The starting design is an 86-residue minibinder that lays its first and third helices across the helical surface of a tetratricopeptide repeat protein from Actinomyces.

Target sequence, possibly one domain of the protein: NLANAYQAAGRLDDAITLFEQTLTDRTRILGPDHPDTLTSLHNLANAYQAAGRLDDAITLFEQTLEDSTHILGPDHPLTLTTRNNLASAYRAAGRFEEADKLFETPSDLEEGDQDSTDHDPDQETGD

Starting binder: SSSRSSSEEAELAALDVLERASGFLLALLAGDATDEEAEKAIRGIEEILKKNKDFSEESKARMRAFVEIIKEVLEERRERRRRRRS

In silico complex, binder last:
Amino acid sequence: NLANAYQAAGRLDDAITLFEQTLTDRTRILGPDHPDTLTSLHNLANAYQAAGRLDDAITLFEQTLEDSTHILGPDHPLTLTTRNNLASAYRAAGRFEEADKLFETPSDLEEGDQDSTDHDPDQETGD
Amino acid sequence: SSSRSSSEEAELAALDVLERASGFLLALLAGDATDEEAEKAIRGIEEILKKNKDFSEESKARMRAFVEIIKEVLEERRERRRRRRS
Repeated sequence: NLANAYQAAGRLDDAITLFEQTLTDRTRILGPDHPDTLTSLHNLANAYQAAGRLDDAITLFEQTLEDSTHILGPDHPLTLTTRNNLASAYRAAGRFEEADKLFETPSDLEEGDQDSTDHDPDQETGD
Repeated sequence: SSSRSSSEEAELAALDVLERASGFLLALLAGDATDEEAEKAIRGIEEILKKNKDFSEESKARMRAFVEIIKEVLEERRERRRRRRS
């Protein structure tokens, strides 16, 4: 298992170099805000995480989450996937409070009563 | 309307191939792809290299680098299977 993990990490490092080159070229040709460039940024972060490079992965997931939220919107699939993957990376790094904060809404900070319609008939609809 | 040169359009197509090859390599390393699927991906990239004259030498070198990494992973998986036999 240790020998296999070492060999896989070595091949991931080589692949990461190729991912970095792809991101650089898409940034140059399409610009940093293009959806395909943002996808490359996210994929590079995934590769870093697979290689156990959690700090590098977290940095790129944070950048991707910020950029995709601003450019594509908070409900865009890339934004949602990036938020989940960032939470997973935070937890793998032992940063549990930061992972939990990704899913807090502003109303959670006010400690208000939340009986407004969250439990409306949605549970009774459909078949 | 696009104002990109045919050289830039070829580079974008090559980047699409590289991105897909990258995702496949990660799947192979994670154990989510079979040896046959890896061989198919290798053949696919090699056919793309043969047929497309518009790719830059830099793009072709990157595609070849991915192919070599995939081949090495396959060879290592086969070797591990041999060692597990008594």

Binder helix 1 presents a row of leucines, along with Asp16 and Glu19, which both form salt bridges with target Arg26. Helix 3 covers target Leu18 and continues past target Arg11 and Gln7. All structures and changes in binding described here are computational predictions, with no experimental observation behind them. Each variant is built on the current lead, initially the starting design, and compared with it. Mutations are always in the binder.

What do Leu25→Arg in helix 1 and Arg62→Lys in helix 3 do? The variant ranks lower and is set aside. Arg25 keeps the leucine's contact with target Ala15 and adds a salt bridge to target Asp14. Lys62 still touches target Leu18, but loses the arginine's hydrogen bond to target Gln21 and salt bridge to target Asp25. Those losses may outweigh the new charge pair.

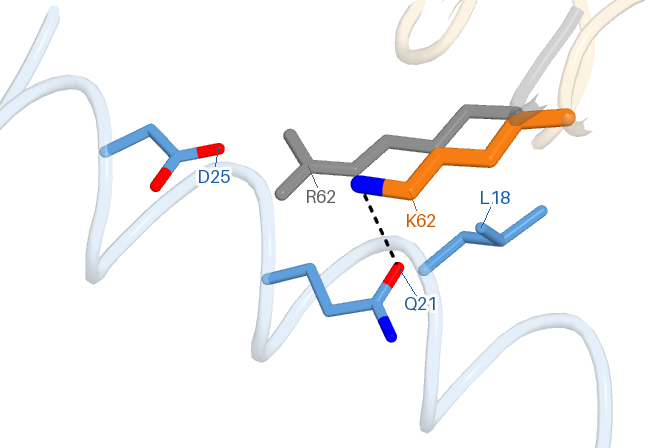
Arg62→Lys beside target Leu18, Gln21 and Asp25, with the old side chain gray, the new one orange and target residues blue. These views use one predicted model apiece and draw its polar contacts as dashes; only those that persist from model to model count as bonds in the text.

How does helix 3 respond to Val73→Asp with Glu76→Lys? Predicted affinity stays about level, and the lead is unchanged. Both positions lose contact with target Arg11, including the glutamate's salt bridge, while Lys76 preserves the hydrogen bond to target Gln7. That bridge appears dispensable.

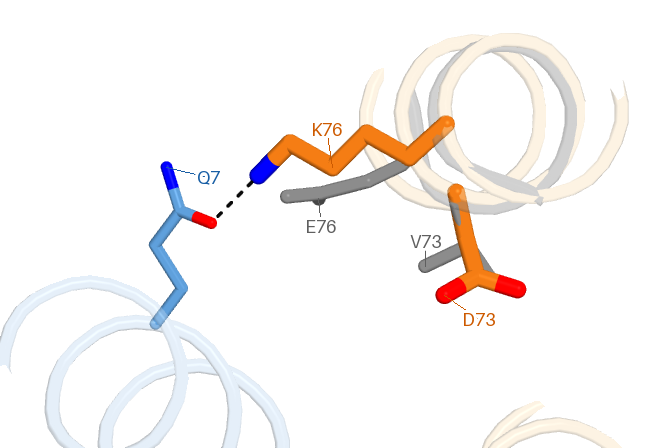
Glu76→Lys and Val73→Asp near target Gln7, with the old binder overlaid on the new pose.

What about Val73→Thr and Glu76→Gln at the same positions? This pair comes out ahead in the prediction and becomes the current lead. Gln76 keeps the hydrogen bond to target Gln7 without the salt bridge, and Thr73 only grazes target Arg11. Neutral polar groups may suit this edge, though the local contacts do not explain the gain.

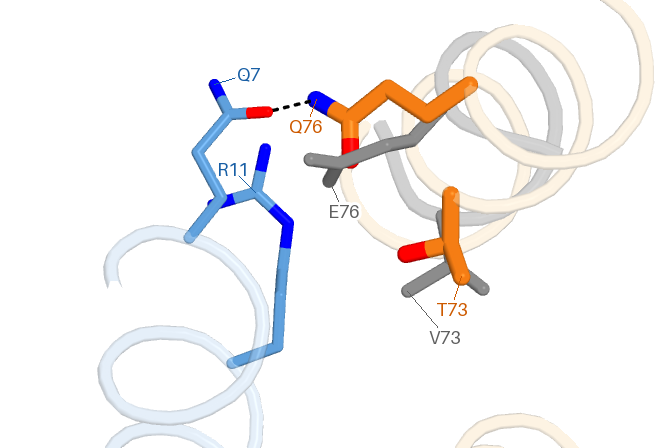
Glu76→Gln and Val73→Thr with target Gln7 and Arg11.

What follows from Leu15→Asn and Leu29→Val, both in helix 1? Computed binding goes down sharply, so neither is kept. Asn15 stays against target Thr22 and trades contact with target Asp25 for Arg26. The shorter Val29 hardly reaches target Arg11 and Leu12, where leucine rested. Thinner nonpolar packing is a plausible cause, but the two mutations cannot be separated.

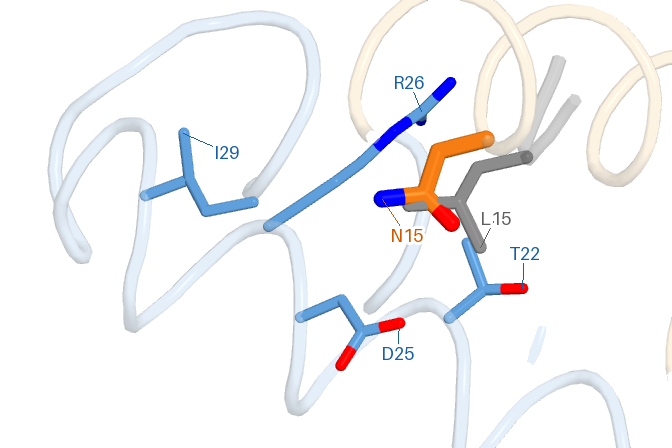
Leu15→Asn among target Thr22, Asp25, Arg26 and Ile29.

How do Glu19→Ile and Gly23→Ile fare in helix 1? They are computed to be unfavorable and are dropped. Both isoleucines lie against target Phe19, but the glutamate's salt bridge to target Arg26 and hydrogen bonds to target Ser40 and Asn43 disappear. Extra hydrophobic contact seems a poor exchange for a carboxylate with well-placed partners.

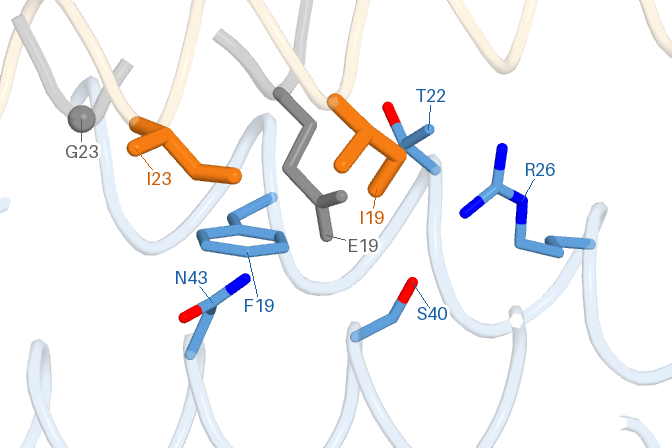
Glu19→Ile and Gly23→Ile with target Phe19, Thr22, Arg26, Ser40 and Asn43.

What happens with Leu12→Phe in helix 1 and Gln76→Val in helix 3? Predicted affinity falls steeply, and the lead stands. Binder Leu12 had nestled against target Ile29 and Leu30, while Gln76 hydrogen-bonded to target Gln7. The variant cannot be placed reliably on the target, so its contacts are unknown. A ring may crowd the first site, and a valine side chain cannot hydrogen-bond at the second.

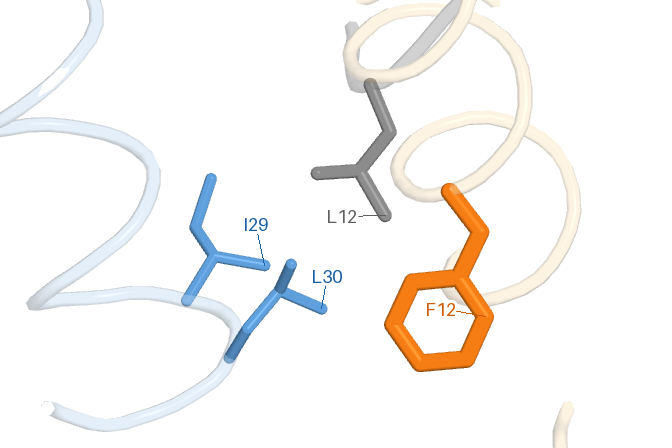
Leu12→Phe beside target Ile29 and Leu30.

Where do Arg4→Tyr, in the opening loop, and Ser22→Leu, in helix 1, leave the design? It ranks higher, and both carry forward. Tyr4 covers target Ile29 as well as the Leu30 that arginine touched. Leu22 gives up serine's hydrogen bond to the backbone of target Ala15 and sits against target Phe19 and Ala47. Both put nonpolar surface on nonpolar patches, so either could contribute.

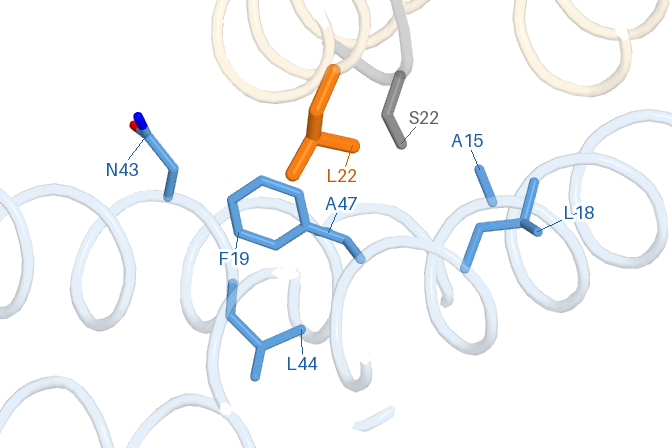
Ser22→Leu amid target Ala15, Leu18, Phe19, Asn43, Leu44 and Ala47.

What is the effect of Leu15→Glu in helix 1 with Glu58→Gln and Ile69→Gln in helix 3? The variant comes out far behind in the prediction and is discarded. Glu15 brings a negative charge close to target Asp25, where leucine had packed. Gln69 loses most of isoleucine's contact with target Arg11, Asp14 and Ala15, while position 58 had little contact to lose. Repulsion and lost packing probably both matter.

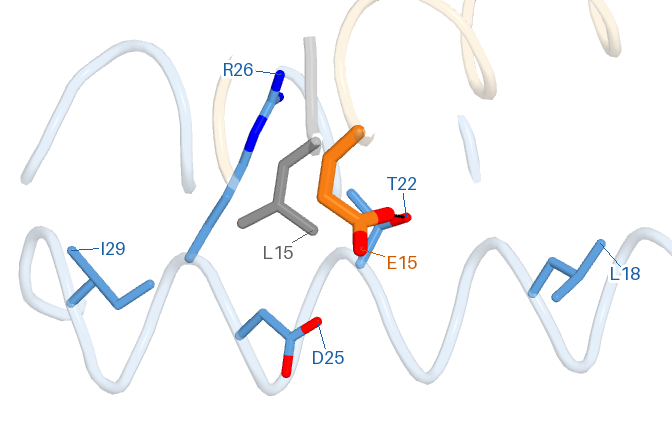
Leu15→Glu near target Leu18, Thr22, Asp25, Arg26 and Ile29.

And Leu15→Ser in helix 1 with Glu72→Tyr in helix 3? Predicted affinity rises, making this the current lead. Ser15 replaces leucine's broad packing with a hydrogen bond to target Arg26. Tyr72 exchanges a salt bridge with target Arg11 for packing against that residue and target Gln7, to which it also hydrogen-bonds. A small hydroxyl may suit the charged surroundings of position 15, though the gain belongs to the pair.

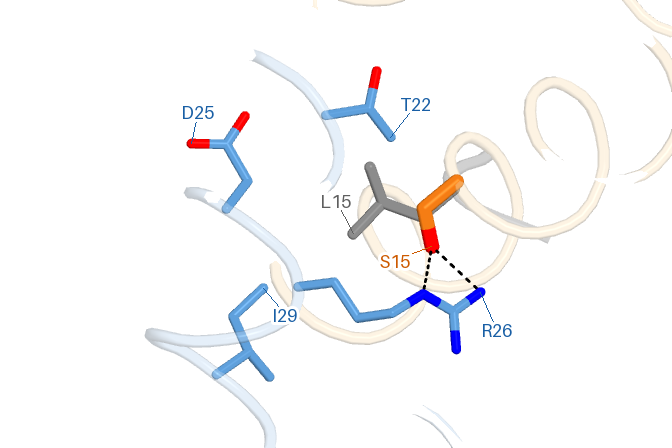
Leu15→Ser with target Thr22, Asp25, Arg26 and Ile29.

What if Ser15→Leu is combined with Leu25→Phe along helix 1? The result ranks much lower, so Ser15 and Leu25 stay. Leucine regains its packing on target Thr22, Asp25 and Arg26 but loses serine's hydrogen bond. Phe25 presses on target Leu12 and Ala15, previously only brushed, while binder Leu22 loses contact with target Ala47. The added bulk may disturb how the helix sits.

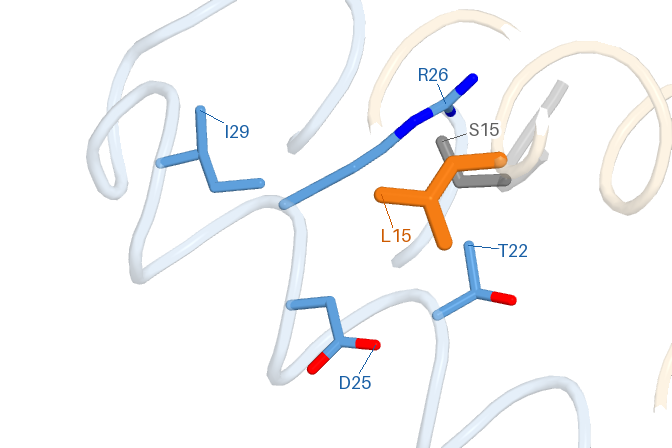
Ser15→Leu facing target Thr22, Asp25, Arg26 and Ile29.

How does the design take Ala38→Gly in helix 2 with Ala65→Lys and Ile69→Leu in helix 3? The combination is computed to be strongly unfavorable and is not kept. The contacts offer no explanation: position 38 stays off the target, and the other two keep their partners. Glycine may destabilize its helix, lysine puts a charge beside nonpolar target Leu18, and leucine may fit differently from isoleucine.

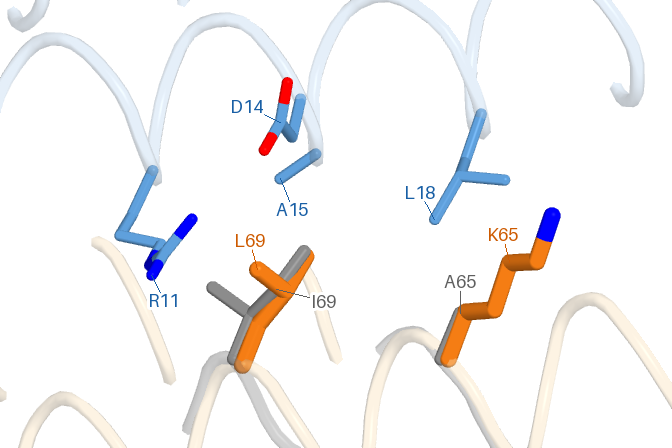
Ile69→Leu and Ala65→Lys against target Arg11, Asp14, Ala15 and Leu18.

What comes of Tyr72→Glu and Glu79→Arg in helix 3? Computed binding is essentially unchanged, and the lead keeps its place. Glu72 recovers the salt bridge to target Arg11 while surrendering tyrosine's packing and its hydrogen bond to target Gln7. Position 79 has no lasting target contact either way. The two ways of engaging Arg11 may be comparable, at least alongside Arg79.

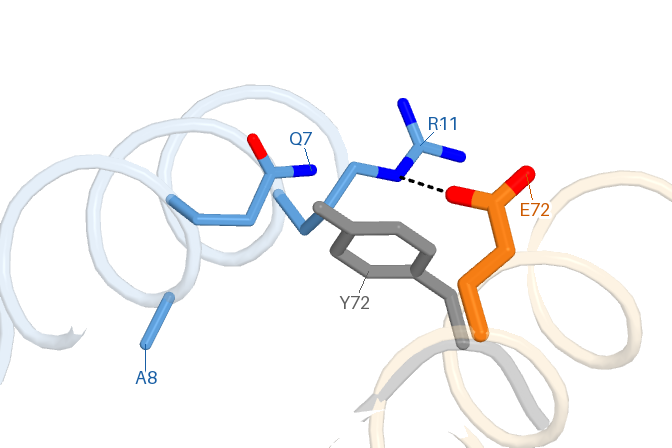
Tyr72→Glu next to target Gln7, Ala8 and Arg11.

How do Gly23→Asn and Leu29→Glu in helix 1 compare with the lead? The variant ranks about the same and is not adopted. Asn23 just reaches target Asn43, whereas Glu29 retains little of leucine's contact with target Leu12. Binder Tyr72 also lets go of target Gln7. These contacts may be modest contributors, or the mutations may offset each other.

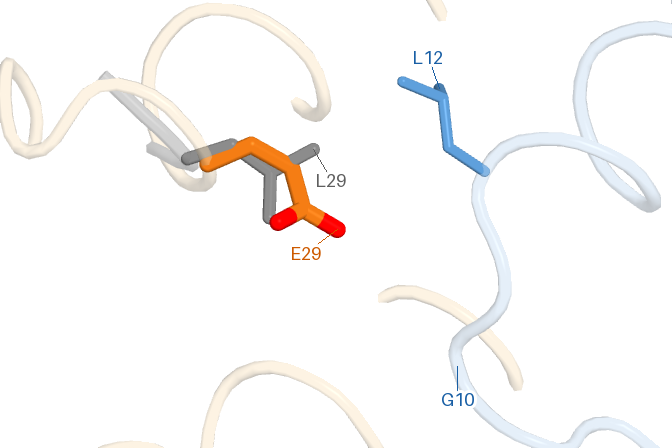
Leu29→Glu near target Gly10 and Leu12.

What do Glu19→Lys in helix 1 and Gln76→Met in helix 3 bring? Predicted affinity falls a long way, and both are dropped. The binder adopts a different pose, with Lys19 off the target and position 76 moved from near target Asn4 to near target Thr22 and Arg26. Reversing the charge that faced Arg26 plausibly dismantles the polar network there, including the bonds to target Ser40 and Asn43.

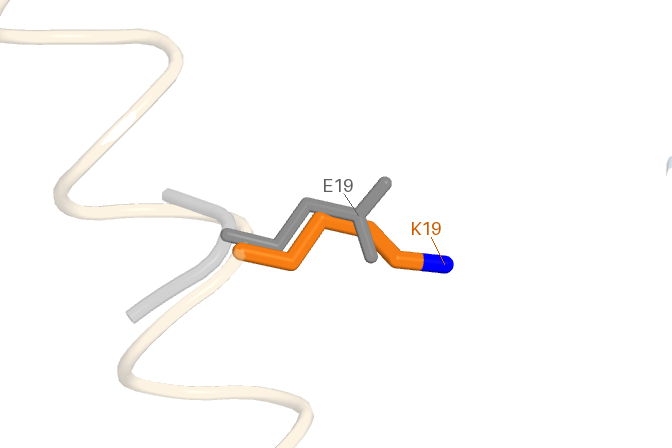
Glu19→Lys with the old binder overlaid on the new pose and no target residue close enough to draw.

What does pairing Ile69→Leu with Tyr72→Glu do to helix 3? The variant comes out behind in the prediction, leaving the lead in place. Leu69 touches target Arg11, Asp14 and Ala15, as isoleucine did. Glu72 loses the hydrogen bond to target Gln7 and this time only skims Arg11. The missing salt bridge, or leucine's different branching, could explain the contrast with the earlier Tyr72→Glu variant.

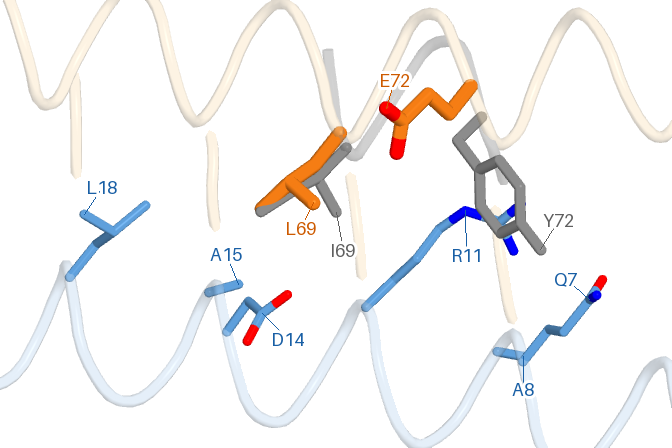
Ile69→Leu and Tyr72→Glu with target Gln7, Ala8, Arg11, Asp14, Ala15 and Leu18.

How about Leu18→Phe in helix 1 with Ile69→Ala in helix 3? Computed binding goes down markedly, and neither carries forward. Phe18 meets target Thr22 just as leucine did, but Ala69 loses target Asp14 and Ala15 and scarcely reaches target Arg11. Removing that packing is the likelier cause, although a cost from the ring cannot be excluded.

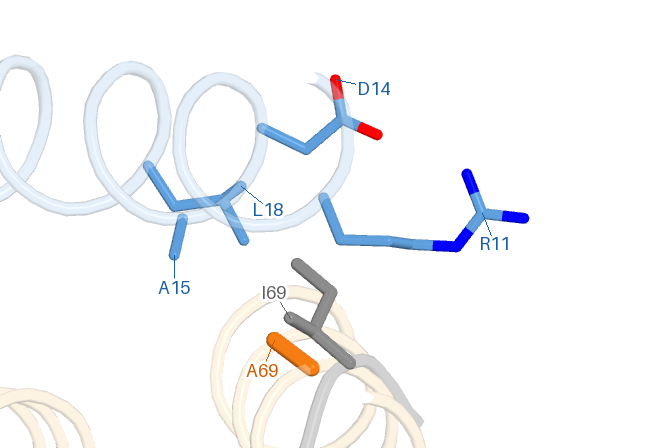
Ile69→Ala opposite target Arg11, Asp14, Ala15 and Leu18.

What results from Leu18→Ile and Gly23→Asn in helix 1 with Glu79→Arg in helix 3? The set is computed to be favorable and becomes the current lead. Ile18 keeps the contact with target Thr22, Asn23 lightly touches target Asn43, and Arg79 has no steady target partner. These contacts leave the gain unexplained. Asn23 and Arg79 each appeared in a neutral variant, which hints at Ile18 without isolating it.

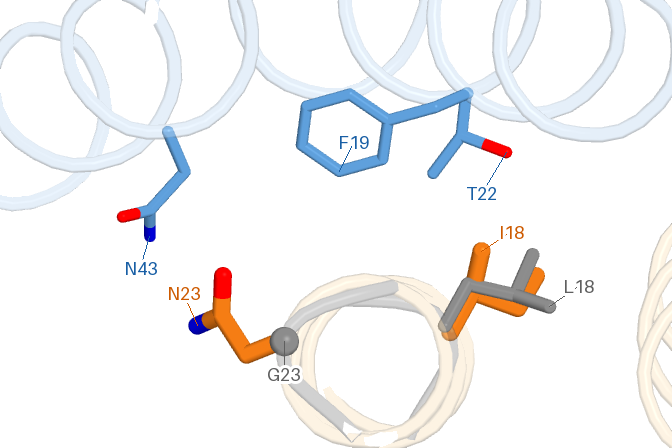
Leu18→Ile and Gly23→Asn beside target Phe19, Thr22 and Asn43.

How do Phe66→Leu and Arg80→Tyr play out in helix 3? The variant ranks lower and is set aside. Leu66 keeps contact with target Leu18 but not with target Ala15, which the ring also reached, and binder Ala65 slips off that same Leu18. Position 80 goes from brushing target Asn4 to resting on target Asn1, apparently too little to repay the thinner central packing.

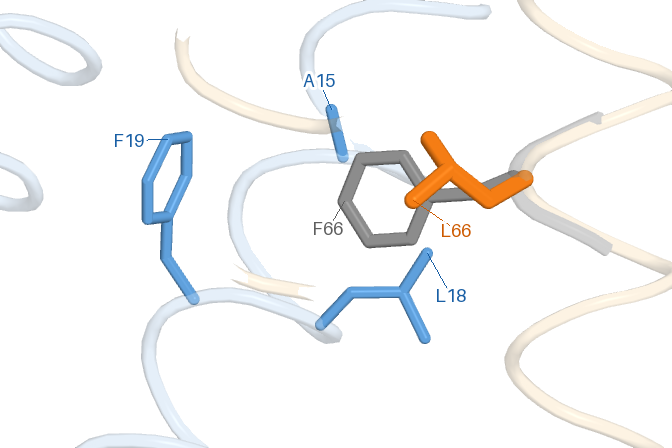
Phe66→Leu with target Ala15, Leu18 and Phe19.

The best design overall is therefore the lead carrying Arg4→Tyr, Leu15→Ser, Leu18→Ile, Ser22→Leu, Gly23→Asn, Glu72→Tyr, Val73→Thr, Glu76→Gln and Glu79→Arg. It ranks far higher than the start, and its interface is predicted with confidence.

Final binder: SSSYSSSEEAELAASDVIERALNFLLALLAGDATDEEAEKAIRGIEEILKKNKDFSEESKARMRAFVEIIKYTLEQRRRRRRRRRS

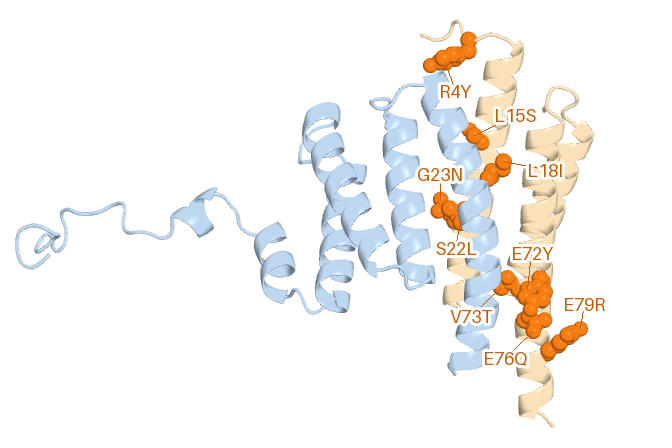
The whole final complex, with the target pale blue, the binder pale orange and side chains that differ from the start as orange spheres.

Against this target, the predictions favor a polar anchor flanked by fitted nonpolar packing, though each single-position preference is inferred from combined mutations. The anchor is acidic: binder Asp16 and Glu19 pair with target Arg26, and Glu19 also bonds to target Ser40 and Asn43. A small hydrogen-bonding serine suits binder position 15. On one side, binder Tyr4 and Leu12 cover target Ile29 and Leu30. On the other, binder Leu22 and Leu26 cover the patch around target Phe19 and Ala47, while binder Ile18 rests on target Thr22.

In helix 3, the predictions favor Arg62 reaching target Asp25, small Ala65 and aromatic Phe66 over target Leu18, and Ile69 against target Arg11, Asp14 and Ala15. Every variant replacing that isoleucine ranks lower. Binder positions 72, 73 and 76 appear more tolerant, with tyrosine, threonine and glutamine in the best design. The changes to avoid, by these predictions, are removing or reversing the charge at binder position 19, putting an acid at 15 beside target Asp25, shrinking 66 or 69 and, more tentatively, adding aromatic bulk at 12 or 25.